# Remodelling an antibody Fv against an Acinetobacter RraB domain protein

The target was a regulator of ribonuclease activity B (RraB) domain-containing protein from Acinetobacter. Its site spanned exposed strands, neighbouring helices and an acidic loop.

Target sequence: MQNEIDEASTLNTLNRMSNAGLDLTQPRLFDFQLWLPNQGAAIQISQEVFNMGFKASIYQDDEDRSWTCECSKVIIPSFENVIEIERKLHFLAQSYDGYSDGFGTMG

Starting Fv: VH: QVQLQQSGAEVKKPGESLKISCKGSGYELTDIYIGWVRQMPGKGLEWMGIIDIDDSETRYSPSFQGQVTISADKSISTAYMQWSSLKASDTAMYYCARAQVKLFIPDLEIVVEGFRIWGQGTMVTVSS VL: DIQMTQSPSTLSASVGDRVTITCRASQSNGDKVAWYQQKPGKAPKLLIYQFQSFRSGVPSRFSGSESGTEFTLTISSLQPDDFATYYCQQFLGNLFTFGQGTKLEIK

Predicted complex (target, then binder):
């Protein structure tokens, strides 16, 4: 359970951003996705991440009944900072039978 | 899998009324919002309005305010578009589409983020 | 009144080409843009929302960018299935305005 975040995948994504010309030493708005099995879980986790300082939104997947919580924050997106956030959010999501489902930013 | 089924093609004369429908089926969903889009022959897409199926709260594009009535019946997961008096310029393909929405915390603000599921379209032809 | 000015109106290209389609919004405010593909006789299909080029799962040949009021869709290597009409759509408050469309034709 401690190694469910794929650090190689995260590093690869950040390297693609840097190679595309993004300055990852500057603050940027990053979005982190959490998968949740139902609306109740999505509402509860969204309130928790909001209290942790994220902008939070939720929506339902149109392929099934699952939900997503989108957690957004302005960060300096070093590998260490992104991984720390991914792990914290993944650990939180596990208490709702969910998981961390990736991240992104505007290019 | 969510699907939208629209009512069949219509051939009408100017001055006649018309009501077309858009019925949703598939997984049970919350916060269902249906948008309507017009496409005149050979022309682009025009957003007409959007309705929340659950409470019938409706918003119109300024260009279509007062021109059509959008309504819903949540008991059958159906949205409607209605004209009281058709004009030849109403000849077009009409699509319904389900909006992707997000709920923002703590205010529960609803934000529309695209139209992901589309009906097959209803062709409306108005001619003398 | 919101307007999205899309250019070019028609674009001729060959399989394998790189193409760029541009939309310019009449108002700038950090709004979101969607891109749709429509083939003759068919309903539009949502391709990209929010130009999240650096989010996992985004189709690799389709990418988007944003600079102020200018929004760009790029197809890096055209495939036969990509010849269609493309529309942008701006989501500004409760107004969801489409661009005029770009017809992408085989050369």
């Amino acid at each position: 359970m401690q190694n469910e975040i794929d650090e190689a995948s995260t590093l690869n994504t950040l390297n693609r951003m840097s190679n595309a010309g993004l300055d990852l030493t500057q603050p940027r708005l990053f979005d982190f996705q959490l998968w949740l099995p139902n609306q109740g879980a999505a509402i509860q986790i969204s309130q928790e991440v909001f209290n942790m300082g994220f902008k939070a939104s939720i929506y339902q997947d149109d392929e099934d009944r699952s939900w997503t919580c989108e957690c957004s924050k302005v960060i300096i997106p070093s590998f260490e900072n992104v991984i720390e956030i991914e792990r914290k959010l993944h650990f939180l999501a596990q208490s709702y039978d969910g998981y961390s489902d990736g991240f992104g930013t505007m290019g | 899998q969510v699907q939208l089924q629209q009512s069949g093609a219509e051939v009408k004369k100017p001055g006649e009324s018309l009501k077309i429908s858009c019925k949703g089926s598939g997984y049970e969903l919350t916060d269902i919002y249906i948008g309507w889009v017009r496409q005149m022959p050979g022309k682009g897409l025009e957003w007409m309005g959007i309705i929340d199926i659950d409470d019938s709260e409706t918003r119109y594009s300024p260009s279509f305010q007062g021109q059509v009535t959008i309504s819903a019946d949540k008991s059958i997961s159906t949205a409607y578009m209605q004209w009281s008096s058709l004009k030849a310029s109403d000849t077009a393909m009409y699509y319904c589409a389900r909006a992707q929405v997000k709920l923002f915390i703590p205010d529960l603000e609803i934000v529309v983020e695209g139209f992901r599921i589309w009906g097959q379209g209803t062709m409306v032809t108005v001619s003398s | 009144d919101i307007q999205m000015t899309q250019s070019p109106s028609t674009l001729s290209a060959s399989v394998g080409d790189r193409v760029t389609i541009t939309c310019r919004a009449s108002q700038s405010n950090g709004d979101k843009v969607a891109w749709y593909q429509q083939k003759p006789g068919k309903a539009p299909k949502l391709l990209i929302y929010q130009f999240q080029s650096f989010r996992s799962g985004v189709p690799s040949r389709f990418s988007g960018s944003e600079s102020g009021t200018e929004f760009t869709l790029t197809i890096s290597s055209l495939q036969p299935d990509d010849f269609a009409t493309y529309y942008c759509q701006q989501f500004l408050g409760n107004l969801f305005t489409f661009g005029q469309g770009t017809k992408l034709e085989i050369k």

Structures and outcomes alike were computed, and none was measured in an assay. HC and LC mark the antibody's heavy and light chains, each numbered sequentially; unprefixed residues belong to the target.

## Step 1: HC p.Pro106Arg/LC p.Ser53Thr/LC p.Phe54Tyr

HC Pro106 in CDR-H3 lay against Phe50. In CDR-L2, LC Ser53 grazed Arg16 and LC Phe54 covered Met17, Ala20 and Leu22. The variant underperformed in silico. LC Thr53 reached Phe103 and LC Tyr54 reached Asp101, but the shifted pose cost HC Ile105 its backbone hydrogen bond to Ala56, possibly the more important contact.

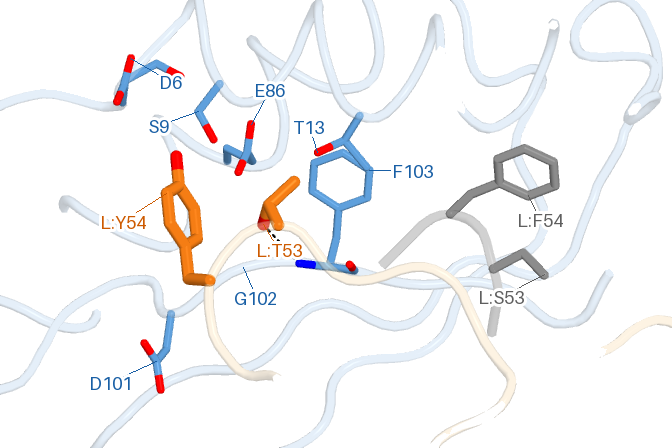
LC p.Phe54Tyr/LC p.Ser53Thr near Thr13, Asp101 and Phe103, with old side chains overlaid in gray, new ones orange and target residues blue. Only one of the repeated predictions is pictured each time, with dashes for its possible hydrogen bonds; the text goes by what most predictions agree on, which may be fewer bonds.

## Step 2: HC p.Thr30Phe/HC p.Lys102Val/LC p.Phe54Gln

HC Thr30 in CDR-H1 brushed Gln60 and Trp67, HC Lys102 in CDR-H3 salt-bridged Glu70, and LC Phe54 had its hydrophobic patch. Replacing them left performance about level. The Fv repositioned, and new packing, including HC Phe30 on Phe50, perhaps offset the lost salt bridge.

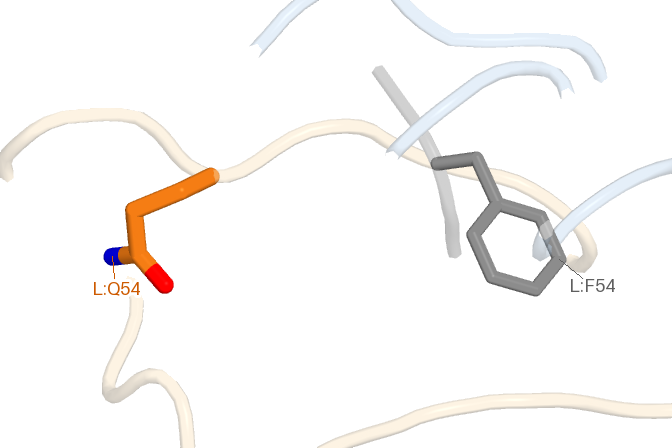
LC p.Phe54Gln, with the old binder overlaid on the new pose.

## Step 3: HC p.Tyr27Ser/HC p.Ile105Val/LC p.Phe54Leu

HC Tyr27 in CDR-H1 had no stable partner, while HC Ile105 in CDR-H3 nestled among Ser46, Gln47, Phe50 and Ala56; LC Phe54 still lay by Met17. This variant roughly matched the parent sequence. Although the pose moved, HC Val105 preserved isoleucine's contacts. LC Leu54 made none, suggesting the ring was dispensable.

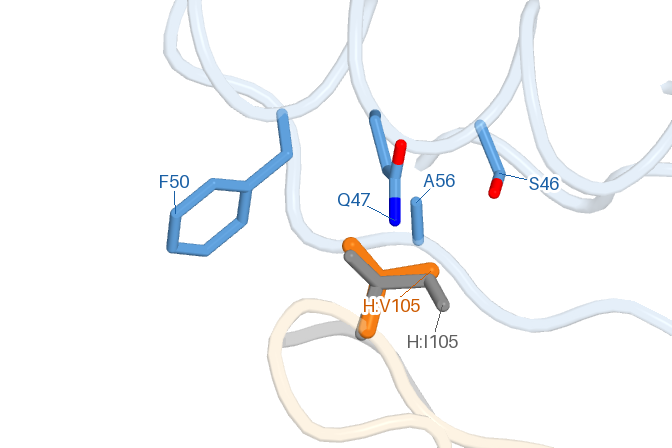
HC p.Ile105Val among Ser46, Gln47, Phe50 and Ala56.

## Step 4: HC p.Lys102Arg/LC p.Arg55Lys

HC Lys102 lay across Ser57 and Tyr59, and both it and LC Arg55 in CDR-L2 paired with Glu70. The exchange outperformed in silico and became the parent sequence. HC Arg102 kept the salt bridge and added a hydrogen bond to Ser57, while the LC Lys55 backbone bonded to Arg16. Guanidinium's extra donors plausibly helped, though neither replacement was tested alone.

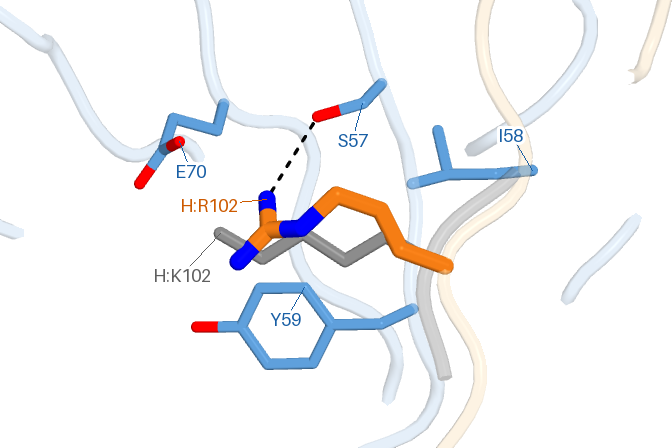
HC p.Lys102Arg beside Ser57, Tyr59 and Glu70.

## Step 5: HC p.Arg102Ile/LC p.Phe54Trp

HC Arg102 bridged Ser57 and Glu70; LC Phe54 now also touched Gly107 and bonded to the Thr105 backbone. The pair underperformed severely in silico. No reliable pose emerged, so the roles of lost charge and added bulk remained unresolved.

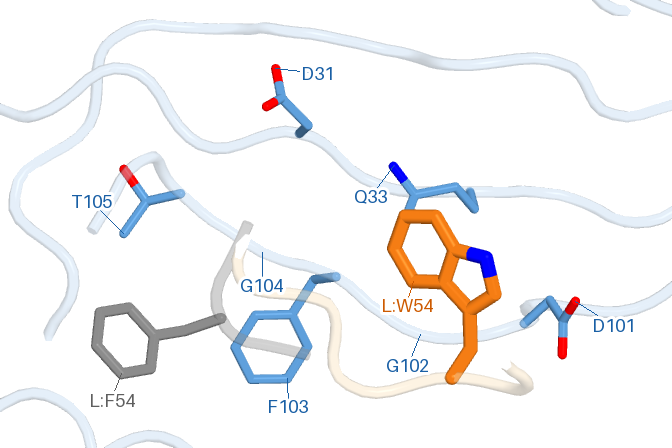
LC p.Phe54Trp overlaid on the earlier pose, near Asp31, Gln33 and Phe103.

## Step 6: HC p.Arg98His/HC p.Arg102Gln/LC p.Ser53Thr

HC Arg98, at the base of CDR-H3, paired with Asp62, and HC Arg102 with Glu70; LC Ser53 skimmed Thr105. In silico, the variant underperformed by a wide margin. HC Gln102 still hydrogen-bonded to Ser57 and Glu70, but HC His98 scarcely reached Asp62. Losing two salt bridges together probably hurt.

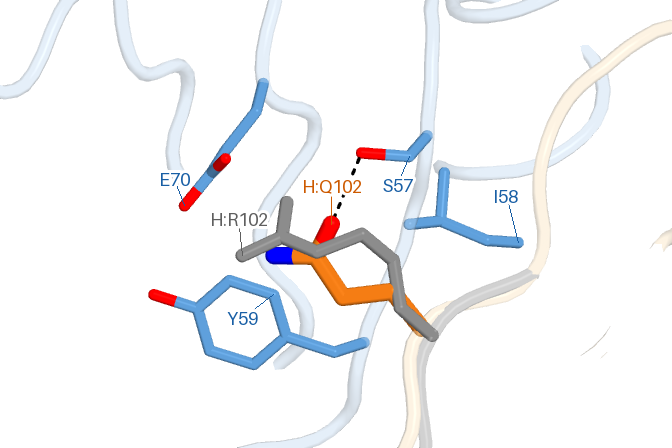
HC p.Arg102Gln beside Ser57, Tyr59 and Glu70.

## Step 7: HC p.Thr30Asp/LC p.Phe54Ser/LC p.Ser56Gln

HC Thr30 had no steady partner, LC Phe54 held its patch, and LC Ser56 bonded to the Phe103 backbone. Performance hardly changed. Both LC positions largely disengaged as the pose shifted, and HC Tyr27 perhaps compensated by settling against Glu63 and Asp64.

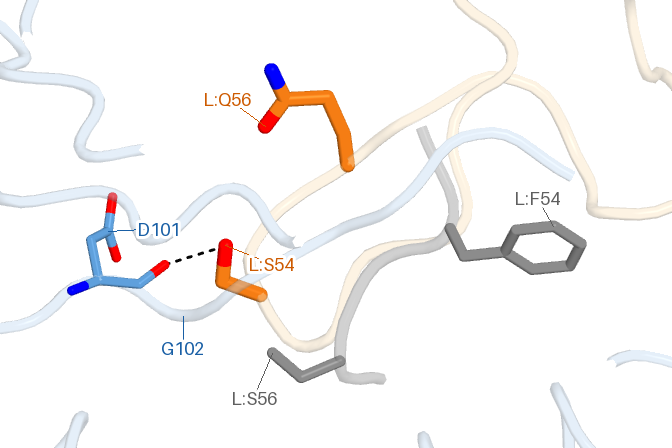
LC p.Phe54Ser/LC p.Ser56Gln near Asp101 and Gly102, with the old binder overlaid.

## Step 8: HC p.Ile105Pro/LC p.Ser53Thr

HC Ile105 bonded to the Ala56 backbone, whereas LC Ser53 only brushed Thr105. These replacements underperformed in silico. HC Pro105 retained the packing but lost that bond, presumably because proline has no amide hydrogen. Two CDR-L2 backbone bonds also disappeared.

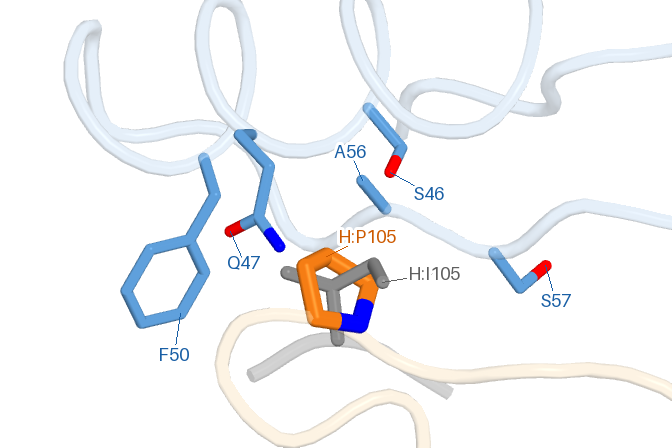
HC p.Ile105Pro among Ser46, Gln47, Phe50 and Ala56.

## Step 9: HC p.Arg98Tyr/LC p.Ser53Phe/LC p.Phe54Pro

HC Arg98 engaged Asp62, while LC Ser53 and LC Phe54 adjoined Thr105. The combination underperformed badly in silico. Without a trustworthy pose, charge loss and CDR-L2 distortion were only candidate explanations.

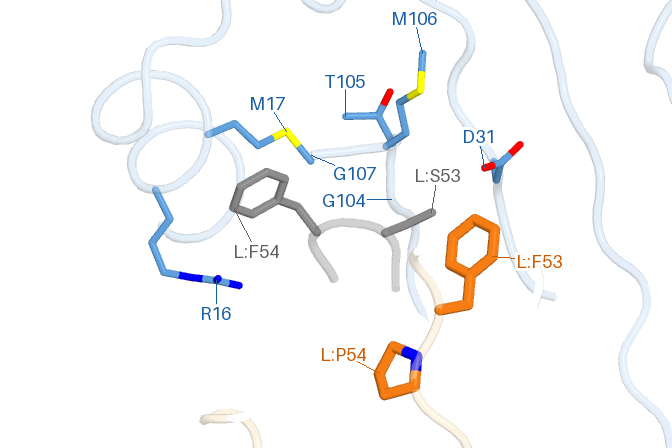
LC p.Phe54Pro/LC p.Ser53Phe overlaid on the earlier pose, near Met17, Thr105 and Met106.

## Step 10: HC p.Phe104Gln/LC p.Phe54Val

HC Phe104 in CDR-H3 rested on Ser57, and LC Phe54 on the Met17 patch. The result was comparable to the parent sequence. HC Gln104 made only glancing contact and LC Val54 none, while LC Lys55 found Asp61 in a shifted pose. Neither ring appeared essential.

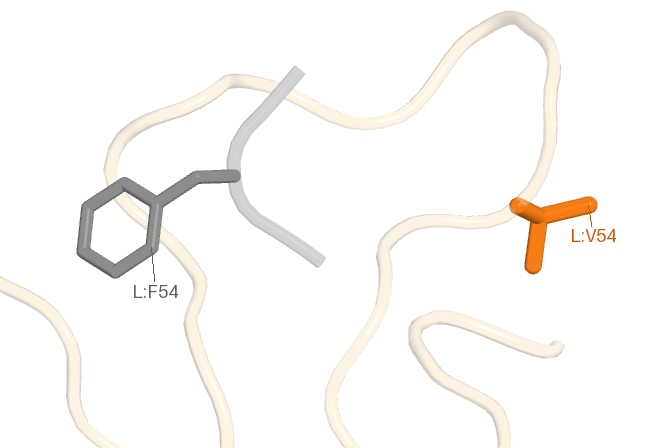
LC p.Phe54Val, with the old binder overlaid on the new pose.

## Step 11: HC p.Glu28Asp/HC p.Ile105Val/HC p.Gly114Arg

HC Glu28 in CDR-H1 now merely grazed Arg65, HC Ile105 sat by Phe50, and HC Gly114 in CDR-H3 had no stable contact. The trio outperformed in silico and was carried forward as the parent sequence. HC Val105 kept isoleucine's contacts, and HC Arg114 gained none. The pose shifted, with the HC Asp28 backbone bonding to Gln60 and HC Val2 to Asp62. A closer fit to the acidic loop may explain the gain, which no single replacement could claim.

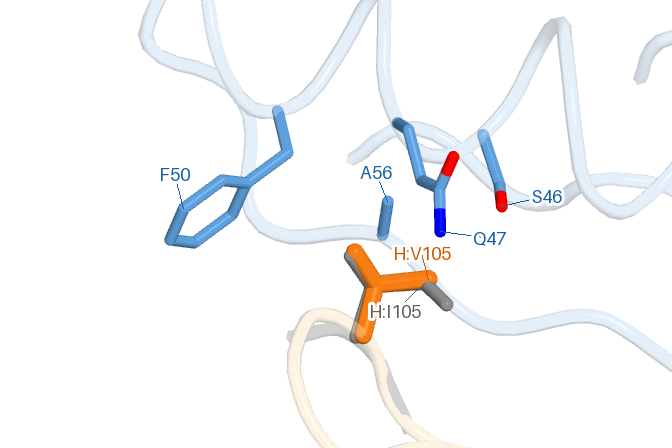
HC p.Ile105Val against Ser46, Gln47, Phe50 and Ala56.

## Step 12: HC p.Arg98His/HC p.Ile117Lys

Both old CDR-H3 residues met Asp62, HC Arg98 by charge and HC Ile117 by packing. In silico, the variant underperformed. HC His98 barely reached Asp62, and a new salt bridge from HC Lys117 to Glu63 apparently could not compensate.

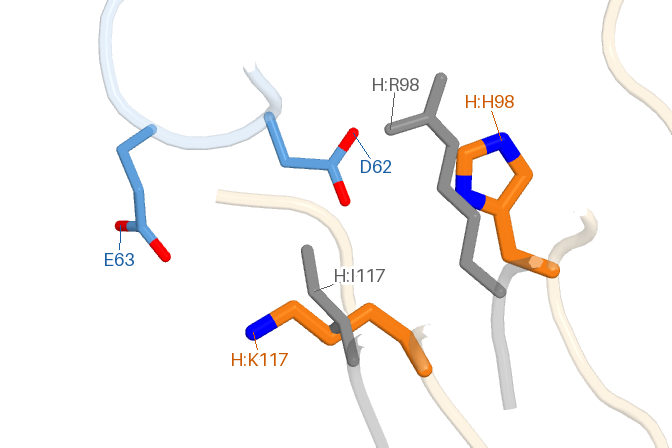
HC p.Ile117Lys/HC p.Arg98His beside Asp62 and Glu63.

## Step 13: HC p.Tyr27Arg/HC p.Val101Ala/LC p.Tyr49Arg

HC Tyr27 now lay along Glu63, Asp64 and Arg65. HC Val101 in CDR-H3 skimmed Ile58 and Tyr59, and framework LC Tyr49 skimmed Met106. This set underperformed markedly in silico. LC Arg49 paired with Asp31 and Glu70, but the pose moved, HC Arg27 found no partner and HC Val2 lost its backbone bond. Loosening the acidic loop likely outweighed the added salt bridges.

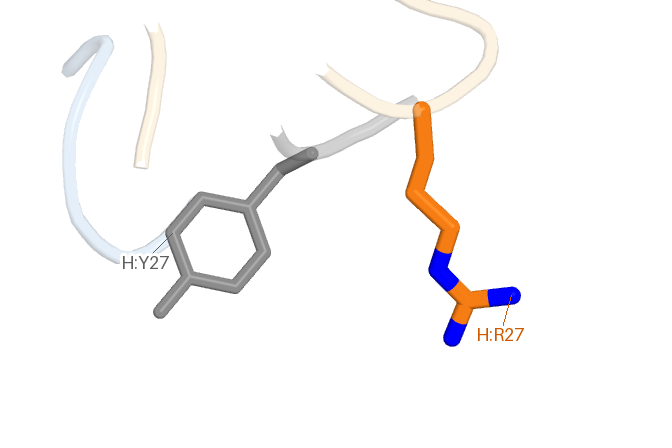
HC p.Tyr27Arg, with the old binder overlaid on the new pose.

## Step 14: HC p.Arg98Asn/HC p.Leu103Thr

HC Arg98 paired with Asp62, and HC Leu103 in CDR-H3 leaned on Ile58 and Trp67. The double replacement underperformed in silico. HC Thr103 kept the backbone bond to Ile58 but lost the packing, and HC Asn98 lost the salt bridge; either could have mattered.

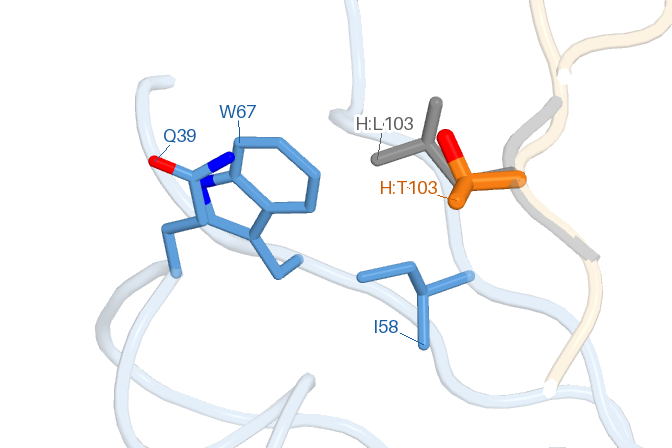
HC p.Leu103Thr near Gln39, Ile58 and Trp67.

## Step 15: HC p.Arg98His/LC p.Phe51Leu

HC Arg98 held Asp62, while LC Phe51 in CDR-L2 touched Met17 and bonded to the Thr105 backbone. The variant underperformed heavily in silico. LC Leu51 moved to Met106, and both HC His98 and HC Val2 left Asp62, suggesting that both chains had lost a foothold.

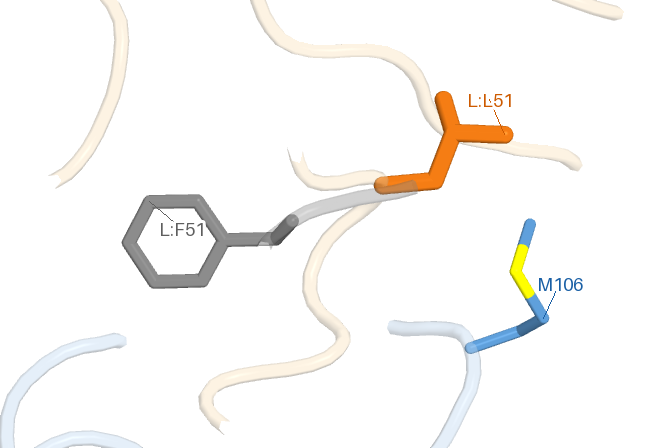
LC p.Phe51Leu beside Met106.

## The resulting design

The step 11 design was the best overall and far outperformed the start in silico, with a confidently predicted interface. It carried HC p.Glu28Asp/HC p.Lys102Arg/HC p.Ile105Val/HC p.Gly114Arg/LC p.Arg55Lys.

Final Fv: VH: QVQLQQSGAEVKKPGESLKISCKGSGYDLTDIYIGWVRQMPGKGLEWMGIIDIDDSETRYSPSFQGQVTISADKSISTAYMQWSSLKASDTAMYYCARAQVRLFVPDLEIVVERFRIWGQGTMVTVSS VL: DIQMTQSPSTLSASVGDRVTITCRASQSNGDKVAWYQQKPGKAPKLLIYQFQSFKSGVPSRFSGSESGTEFTLTISSLQPDDFATYYCQQFLGNLFTFGQGTKLEIK

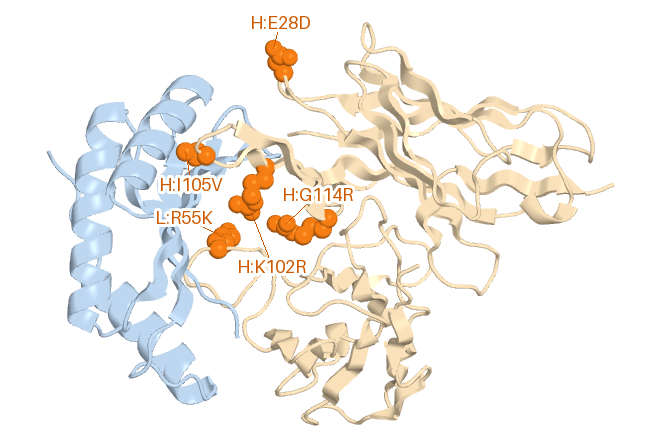
The final complex, with the target pale blue, the binder pale orange and side chains differing from the start as orange spheres.

## What the target wanted

The predictions favored arginine at HC 98 facing Asp62 and at HC 102 facing Ser57 and Glu70. Every variant lacking HC Arg98 underperformed, although each carried other replacements too. They also favored CDR-H3 backbone bonds to Ile58 and Ala56, with leucine at HC 103 and valine or isoleucine at HC 105. In the final pose, aromatic HC Tyr27 lined the acidic loop and LC Phe51 met Met17.

HC 104 accepted glutamine, and LC 54 accepted several smaller residues, though tyrosine, tryptophan and proline there appeared only in underperforming combinations, as did threonine at LC 53. The predictions argued against proline at HC 105, and against trading contacts around Asp62 for salt bridges elsewhere.